Redesigning a minibinder against a rhodanese-related sulfurtransferase

The target was a rhodanese-related sulfurtransferase from Pseudomonadota, possibly a single domain of a larger protein. The binding site was a surface of loops, bordered by helices and strands, with several acidic side chains.

Target sequence: MSLKTLQEIVAETKQSLHCLTPQAASEALEGNSDALVIDVREPGEVADKRPRGTINIPRGVLEMKITDYTMDPDQPIYLHCATGGRAALAAASLEHMGFNSVSIIDCSCDDLITQIGAA

Starting binder, a 90-residue minibinder: GKLEDAREALKALKEALQKQGAEEFDPKRYKDLENDIIDYFENAKKKGGEEAEKAKKKIKRKMRVILKLYPEDKQKEIKKHIDKLVELLN

The two are predicted to dock like this:
Amino acid sequence: MSLKTLQEIVAETKQSLHCLTPQAASEALEGNSDALVIDVREPGEVADKRPRGTINIPRGVLEMKITDYTMDPDQPIYLHCATGGRAALAAASLEHMGFNSVSIIDCSCDDLITQIGAA
Amino acid sequence: GKLEDAREALKALKEALQKQGAEEFDPKRYKDLENDIIDYFENAKKKGGEEAEKAKKKIKRKMRVILKLYPEDKQKEIKKHIDKLVELLN
Repeated sequence: MSLKTLQEIVAETKQSLHCLTPQAASEALEGNSDALVIDVREPGEVADKRPRGTINIPRGVLEMKITDYTMDPDQPIYLHCATGGRAALAAASLEHMGFNSVSIIDCSCDDLITQIGAA
Repeated sequence: GKLEDAREALKALKEALQKQGAEEFDPKRYKDLENDIIDYFENAKKKGGEEAEKAKKKIKRKMRVILKLYPEDKQKEIKKHIDKLVELLN
């Protein structure tokens, strides 16, 4: 009997996702201010440190709340979390819903803040 | 003209964004929006047609994203200024 580990599921999921380093994400977002940058961490994590210009929608309610922000399947969406795992699972779910422009910022939150600044 | 009205509305929007939340205010997103609105009135509006409509759609999306950075209870005041800009785009 073997359950897949979180690392195995995340790695498999990332194979079909658009994954960006924080540097590549910063470059893609420069001058593209119509992108939603969604932090899927829990509110307590966001209270300690928050990347500039992000919207917090915890992973567990993302699908429920995302249509409050956009109904446009072509809305550019960038997802991040603490280390990239929750963001990968979230991105797969949004793609399943029909979003066509979903990327993950595959880094630690500290690395992202170093690149784009803290709120 | 409408460009001058847009510049005044943009200034009022910036002030509202700063007042409603320093933490939520994103200077880069605001500047990008400002540039697009000015460019719309200087260029895209005059060309008309599909180009003007694409520019308006992108500007409206940018305004919606900026609004959503703020908690719901702060959005009402900001939305007044966004609605003024939307009217000028029409």

At the outset, the binder's second helix lay against the target loop around Ser33, while its third helix spanned the target's Asp34, Leu36, Ile55, Tyr69 and Asp72. Each variant was built on the best design so far, called the template, and compared with it. All changes refer to binder residues. None of these proteins was made or assayed, so every structure and outcome is a prediction.

R29V+R61D replaced two binder arginines. Arg29, in the second helix, had hydrogen bonded to the target backbone at Ser33, Ala35 and Gly53, while Arg61, in the third, had formed salt bridges with the target's Asp34 and Asp72. The variant scored far below the template and could not be placed reliably on the target. Valine has no side-chain hydrogen bond donor, and aspartate would face like charges, so either change could have been responsible.

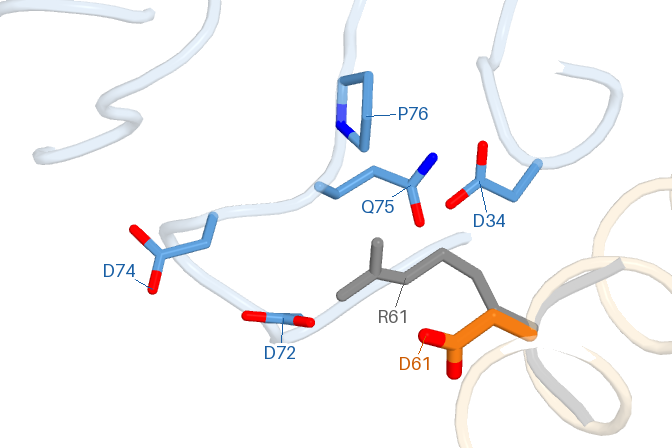
R61D, overlaid on the earlier pose, near target Asp34, Asp72 and Gln75, with the old side chain gray, the new one orange and target residues blue. Only one of the repeated predictions is pictured each time, with dashes for its possible hydrogen bonds; the discussion ignores those that don't recur across predictions.

K28E+K58M+R64K altered the binder's Lys28, which had no lasting contact, Lys58, which rested against target Asp34, and Arg64, which hydrogen bonded to the backbone of target Tyr69. This combination underperformed in silico. The binder adopted a different pose, with Met58 against the target's Leu36, Ile55 and Tyr69, and neither Glu28 nor Lys64 engaged. Methionine may have favored that hydrophobic patch at the expense of the original fit.

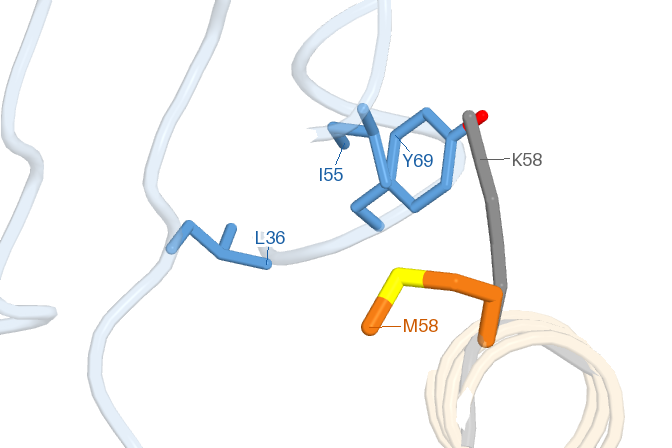
K58M beside target Leu36, Ile55 and Tyr69, with the old binder overlaid on the new pose.

R29M changed only the arginine that bonded to the target backbone at Ser33, Ala35 and Gly53. It scored far below the template, with no dependable binding mode. Methionine keeps much of arginine's length but lacks the guanidinium group, which can donate hydrogen bonds to several backbone carbonyls at once. That group was probably what the site required.

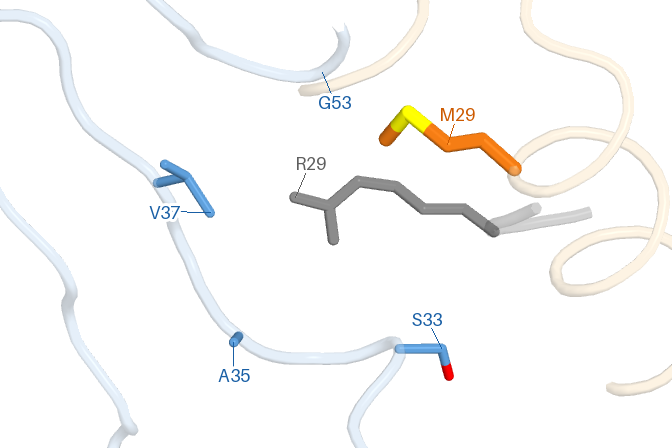
R29M near target Ser33, Ala35, Val37 and Gly53.

E23D+L89I made two conservative changes. Binder Glu23, in a loop, had only grazed the target's Arg50 and Ala119, and Leu89, in the fourth helix, had no regular contact. The variant scored about level with the template and was not kept. Asp23 leaned on target Ala119 and Ile89 remained uninvolved, suggesting that these peripheral changes mattered little.

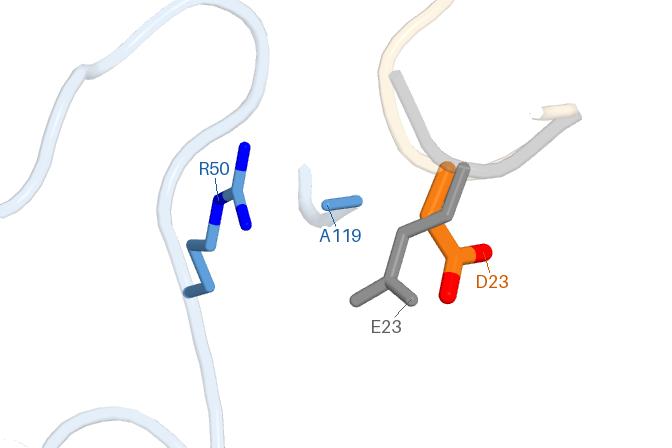
E23D near target Arg50 and Ala119.

K62R lengthened a third-helix side chain that had rested on target Asp34. The result scored below the template. Arg62 kept that contact and hydrogen bonded to target Ser33, and binder Lys57 gained a salt bridge to target Asp72, but binder Leu69 lost touch with target Gly53. The larger side chain may have disturbed how the helix sat, offsetting the added bonds.

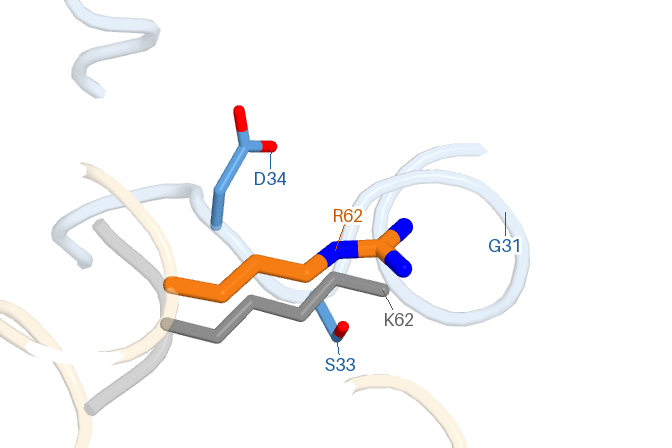
K62R near target Gly31, Ser33 and Asp34.

K28I+D32N changed two positions in the binder's second helix. Lys28 had been unengaged, while Asp32 had touched target Gly31 and hydrogen bonded to target Ser33. The pair outperformed the template in silico and replaced it. Ile28 and the binder's Asp26 now both lay against target Arg52. Binder Asn32 still bonded to target Ser33 and also reached the backbone of target Glu30. Isoleucine can cover the nonpolar stem of an arginine, and an amide can donate hydrogen bonds where a carboxylate cannot, so either change may have helped.

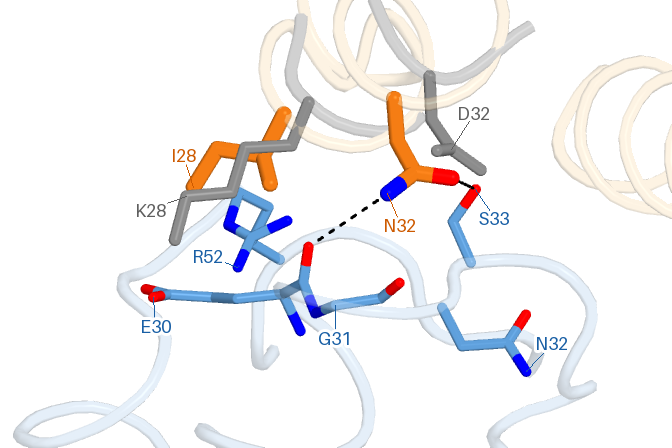
D32N and K28I near target Glu30, Ser33 and Arg52.

E24Y+K31R+K62A altered the binder's Glu24 and Lys31, neither in regular contact, and Lys62, which lay against target Ser33 and Asp34. Scoring above the template, this variant became the new one. Tyr24 only brushed target Arg50, Arg31 formed a salt bridge with target Glu30, and Ala62 still touched both loop residues. Binder Asp36 gained a hydrogen bond to target Ser33, although binder Arg29 lost its bond to that residue's backbone. Alanine may have fitted the loop more comfortably, but the new salt bridge was also a plausible contributor.

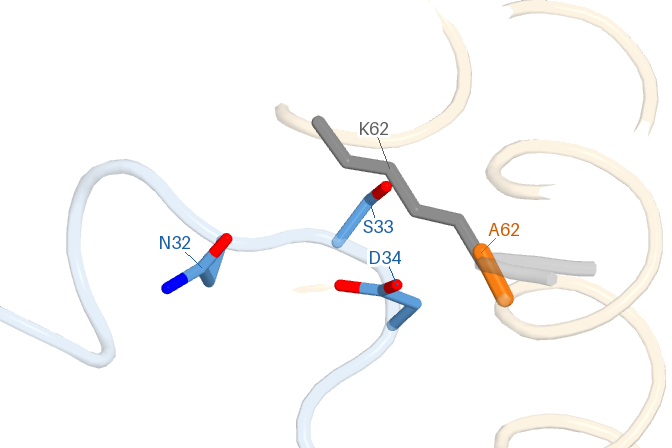
K62A near target Asn32, Ser33 and Asp34.

R29E+R31Y+R64H removed three binder arginines. Arg29 had bonded to the target backbone at Ala35 and Gly53, Arg31 had paired with target Glu30, and Arg64 had bonded to the target backbone at Asp68 and Tyr69. The variant underperformed by a wide margin in silico, and its placement was uncertain. Given the R29M result, putting an acid among the backbone carbonyls around position 29 might alone have been enough.

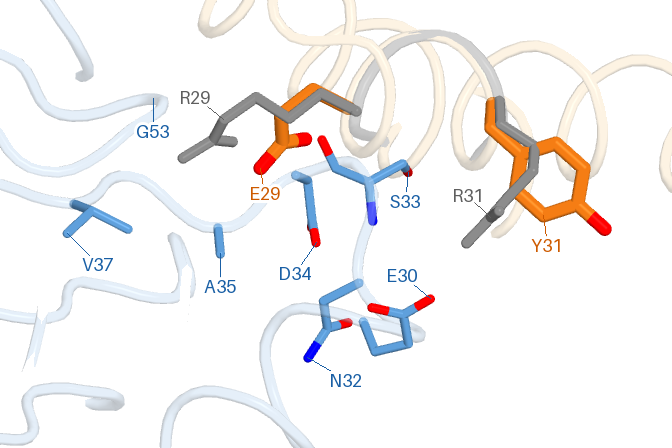
R29E and R31Y, overlaid on the earlier pose, near target Glu30, Ser33, Ala35 and Gly53.

In I28V+N32H+K58N, the outgoing binder residues were Ile28, against target Arg52, Asn32, bonded to the target backbone at Leu29 and Glu30, and Lys58, against target Asp34. The variant scored below the template. Val28 still touched Arg52, His32 bonded to Glu30 without the former backbone bonds, and Asn58 scarcely reached Asp34. Losing those bonds, or the positive charge beside Asp34, could explain the decline.

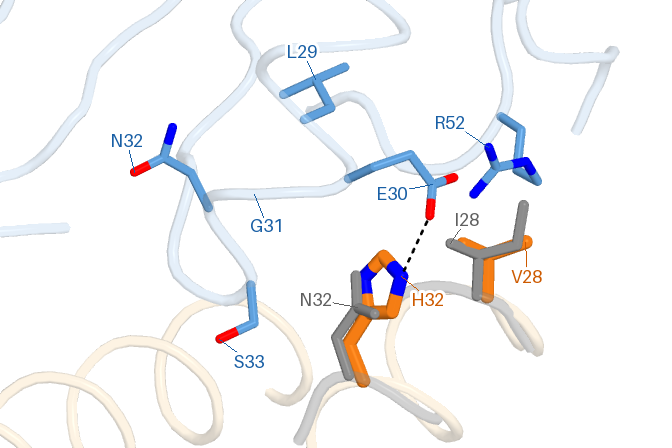
N32H and I28V near target Glu30, Ser33 and Arg52.

I28Y+V65E replaced two nonpolar binder residues: Ile28, beside target Arg52, and Val65, which sat on the target's Ala35 and Leu36 from the third helix. It fell far below the template in score and yielded no trustworthy pose. Glutamate would bring a charge onto a nonpolar surface close to target Asp34, which seemed a likely cause, though the bulk of tyrosine could also have interfered.

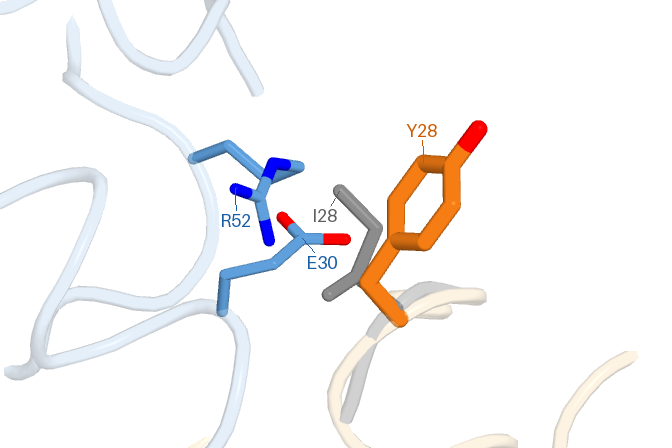
I28Y, overlaid on the earlier pose, near target Glu30 and Arg52.

N32R+A62Y+R64N changed the binder's Asn32, bonded to the target backbone at Leu29 and Glu30, Ala62, against target Ser33 and Asp34, and Arg64, bonded to the target backbone at Asp68 and Tyr69. In silico, it underperformed heavily. Arg32 kept the Glu30 bond, Asn64 kept the Tyr69 bond, and Tyr62 added one to Ser33, while binder Asp36 lost its own bond to that serine. Large side chains at 32 and 62 may have crowded the target loop from both sides.

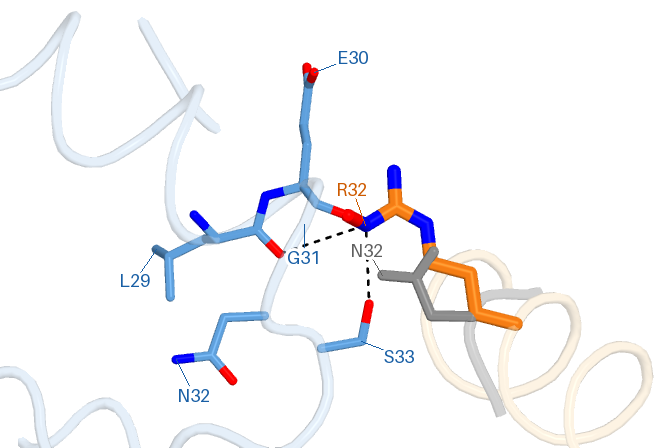
N32R near target Leu29, Glu30 and Ser33.

R31L+K68R exchanged binder Arg31, the partner of target Glu30, and binder Lys68, which lay along target Tyr69. The variant scored far below the template, and no convincing complex emerged. Leucine could not keep the salt bridge, and arginine may have fitted poorly beside the tyrosine, but the two effects could not be separated.

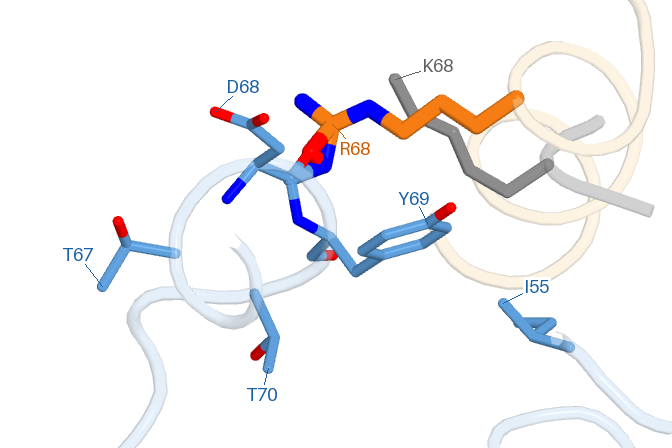
K68R near target Ile55, Asp68 and Tyr69.

M63L changed a third-helix residue that had no consistent contact with the target. It outperformed the template in silico and was carried forward. Leu63 made no contact either, yet binder Arg29 regained its bond to the backbone of target Ser33, and binder Arg61 returned to an earlier contact with target Pro76. Direct contacts did not explain the gain. Leucine may have steadied the binder's own packing and so positioned its interface residues better.

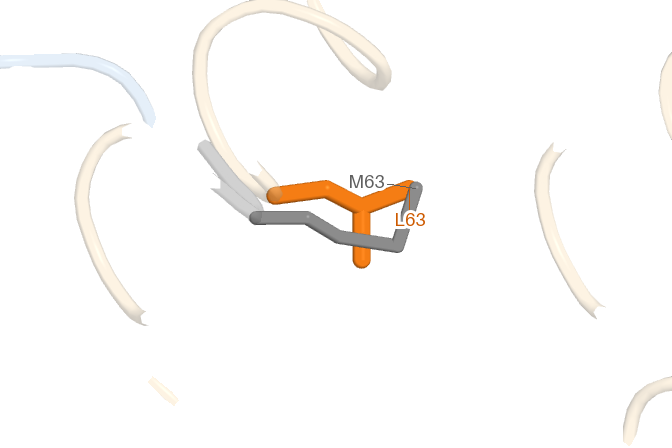
M63L, with no target residue close enough to be drawn.

E23H+R61I altered the binder's Glu23, by then unengaged, and Arg61, which bridged target Asp34 and Asp72 and touched Gln75 and Pro76. This variant scored below the template. His23 bonded to the backbone of target Ala119, and Ile61 settled against target Asp34 and Leu36. Arginine's salt bridges were gone, as were the binder's contacts from Lys57 to Asp72 and from Ile28 to Arg52. Nonpolar contact was probably a poor substitute for charge pairing here.

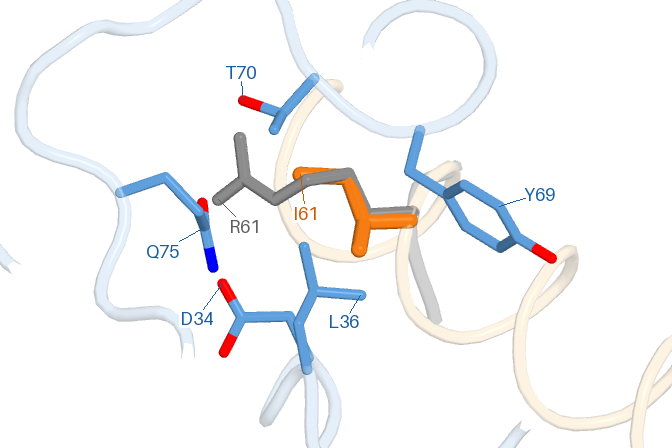
R61I near target Asp34, Leu36 and Gln75, with the old binder overlaid on the new pose.

R64N shortened the binder arginine that touched target Tyr69 and bonded to the target backbone at Asp68 and Tyr69. It scored on a par with the template, which was retained. Asn64 kept the Tyr69 backbone bond, and binder Val65 picked up contact with target Ala35. A smaller donor apparently sufficed, pointing to the changes at 32 and 62 as the likelier trouble in N32R+A62Y+R64N.

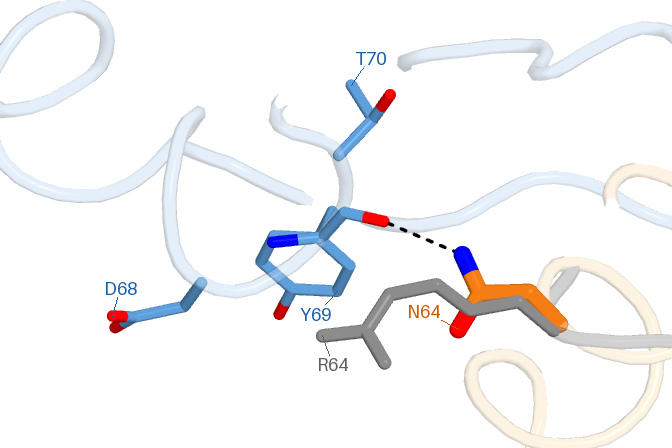
R64N near target Asp68, Tyr69 and Thr70.

N32E+L33G+A62T changed three binder residues around target Ser33. Asn32 had touched it and bonded to the backbone of target Glu30, Leu33 had just skimmed it, and Ala62 had met both it and target Asp34. The variant greatly underperformed in silico, with no well-defined pose. Glutamate adds charge near acidic residues, glycine tends to destabilize helices, and threonine adds branched bulk. Any of these could have contributed.

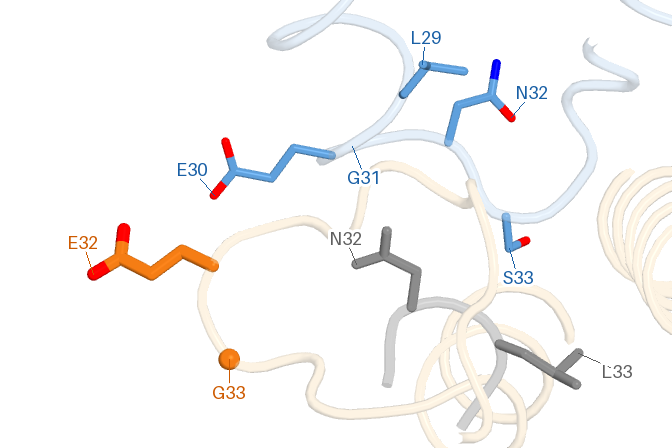
N32E and L33G, overlaid on the earlier pose, near target Glu30, Gly31 and Ser33.

K57F+A62R+R64Q modified the binder's third helix, where Lys57 had paired with target Asp72, Ala62 had met target Ser33 and Asp34, and Arg64 had bonded to the target backbone at Asp68 and Tyr69. Its score was far below the template's. Phe57 touched target Met71, Arg62 formed a salt bridge with Asp34, and Gln64 touched Tyr69 without the backbone bonds. The pose shifted, pulling binder Asp26 and Ile28 off target Arg52. As with K62R, arginine at 62 may have gained a local bond at a cost to the wider fit.

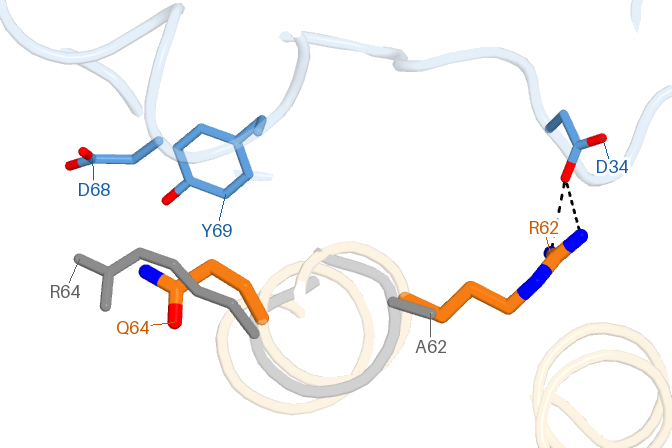
R64Q and A62R near target Asp34, Asp68 and Tyr69, with the old binder overlaid on the new pose.

The best design was the M63L variant, which carried E24Y+K28I+K31R+D32N+K62A+M63L in all. It scored far above the starting binder, and its interface was predicted with confidence.

Final sequence: GKLEDAREALKALKEALQKQGAEYFDPIRYRNLENDIIDYFENAKKKGGEEAEKAKKKIKRALRVILKLYPEDKQKEIKKHIDKLVELLN

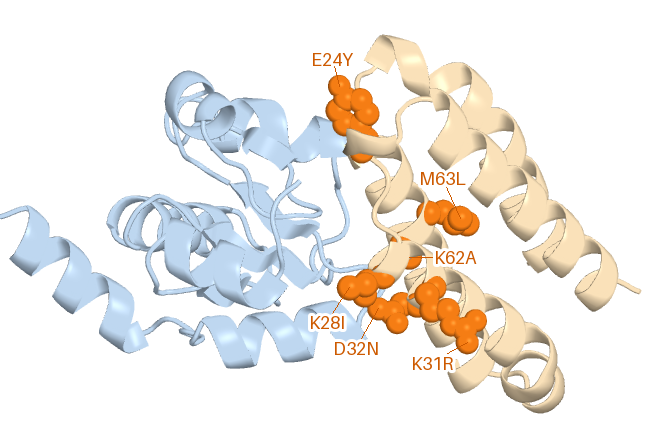
The final complex, with the target pale blue, the binder pale orange and side chains that differ from the start as orange spheres.

The predictions favored a binder that offered hydrogen bond donors to the target's exposed backbone and positive charge to its aspartates. The clearest requirement was binder Arg29, bonded to the target at Ser33, Ala35 and Gly53. Binder Arg61, supported by Lys57 and Lys58, served the target's Asp34 and Asp72, although these positions were only changed in combinations. Around the target's Glu30 and Ser33, the preferred set was a neutral amide at binder position 32, aspartate at 36 and a small residue at 62. Binder Asp26 and Ile28 held target Arg52, while nonpolar Val65 and Leu69 covered the target's Leu36 and Ile55. Binder Lys68 lay along target Tyr69, and position 64 accepted either arginine or asparagine as a donor to its backbone. Away from the contact surface, leucine was favored over methionine at 63.

The predictions argued against any loss of Arg29 and against bulk at 62, even when it added a bond. More tentatively, they disfavored acids at binder positions 32, 61 and 65, and nonpolar replacements for the basic residues facing the target's aspartates.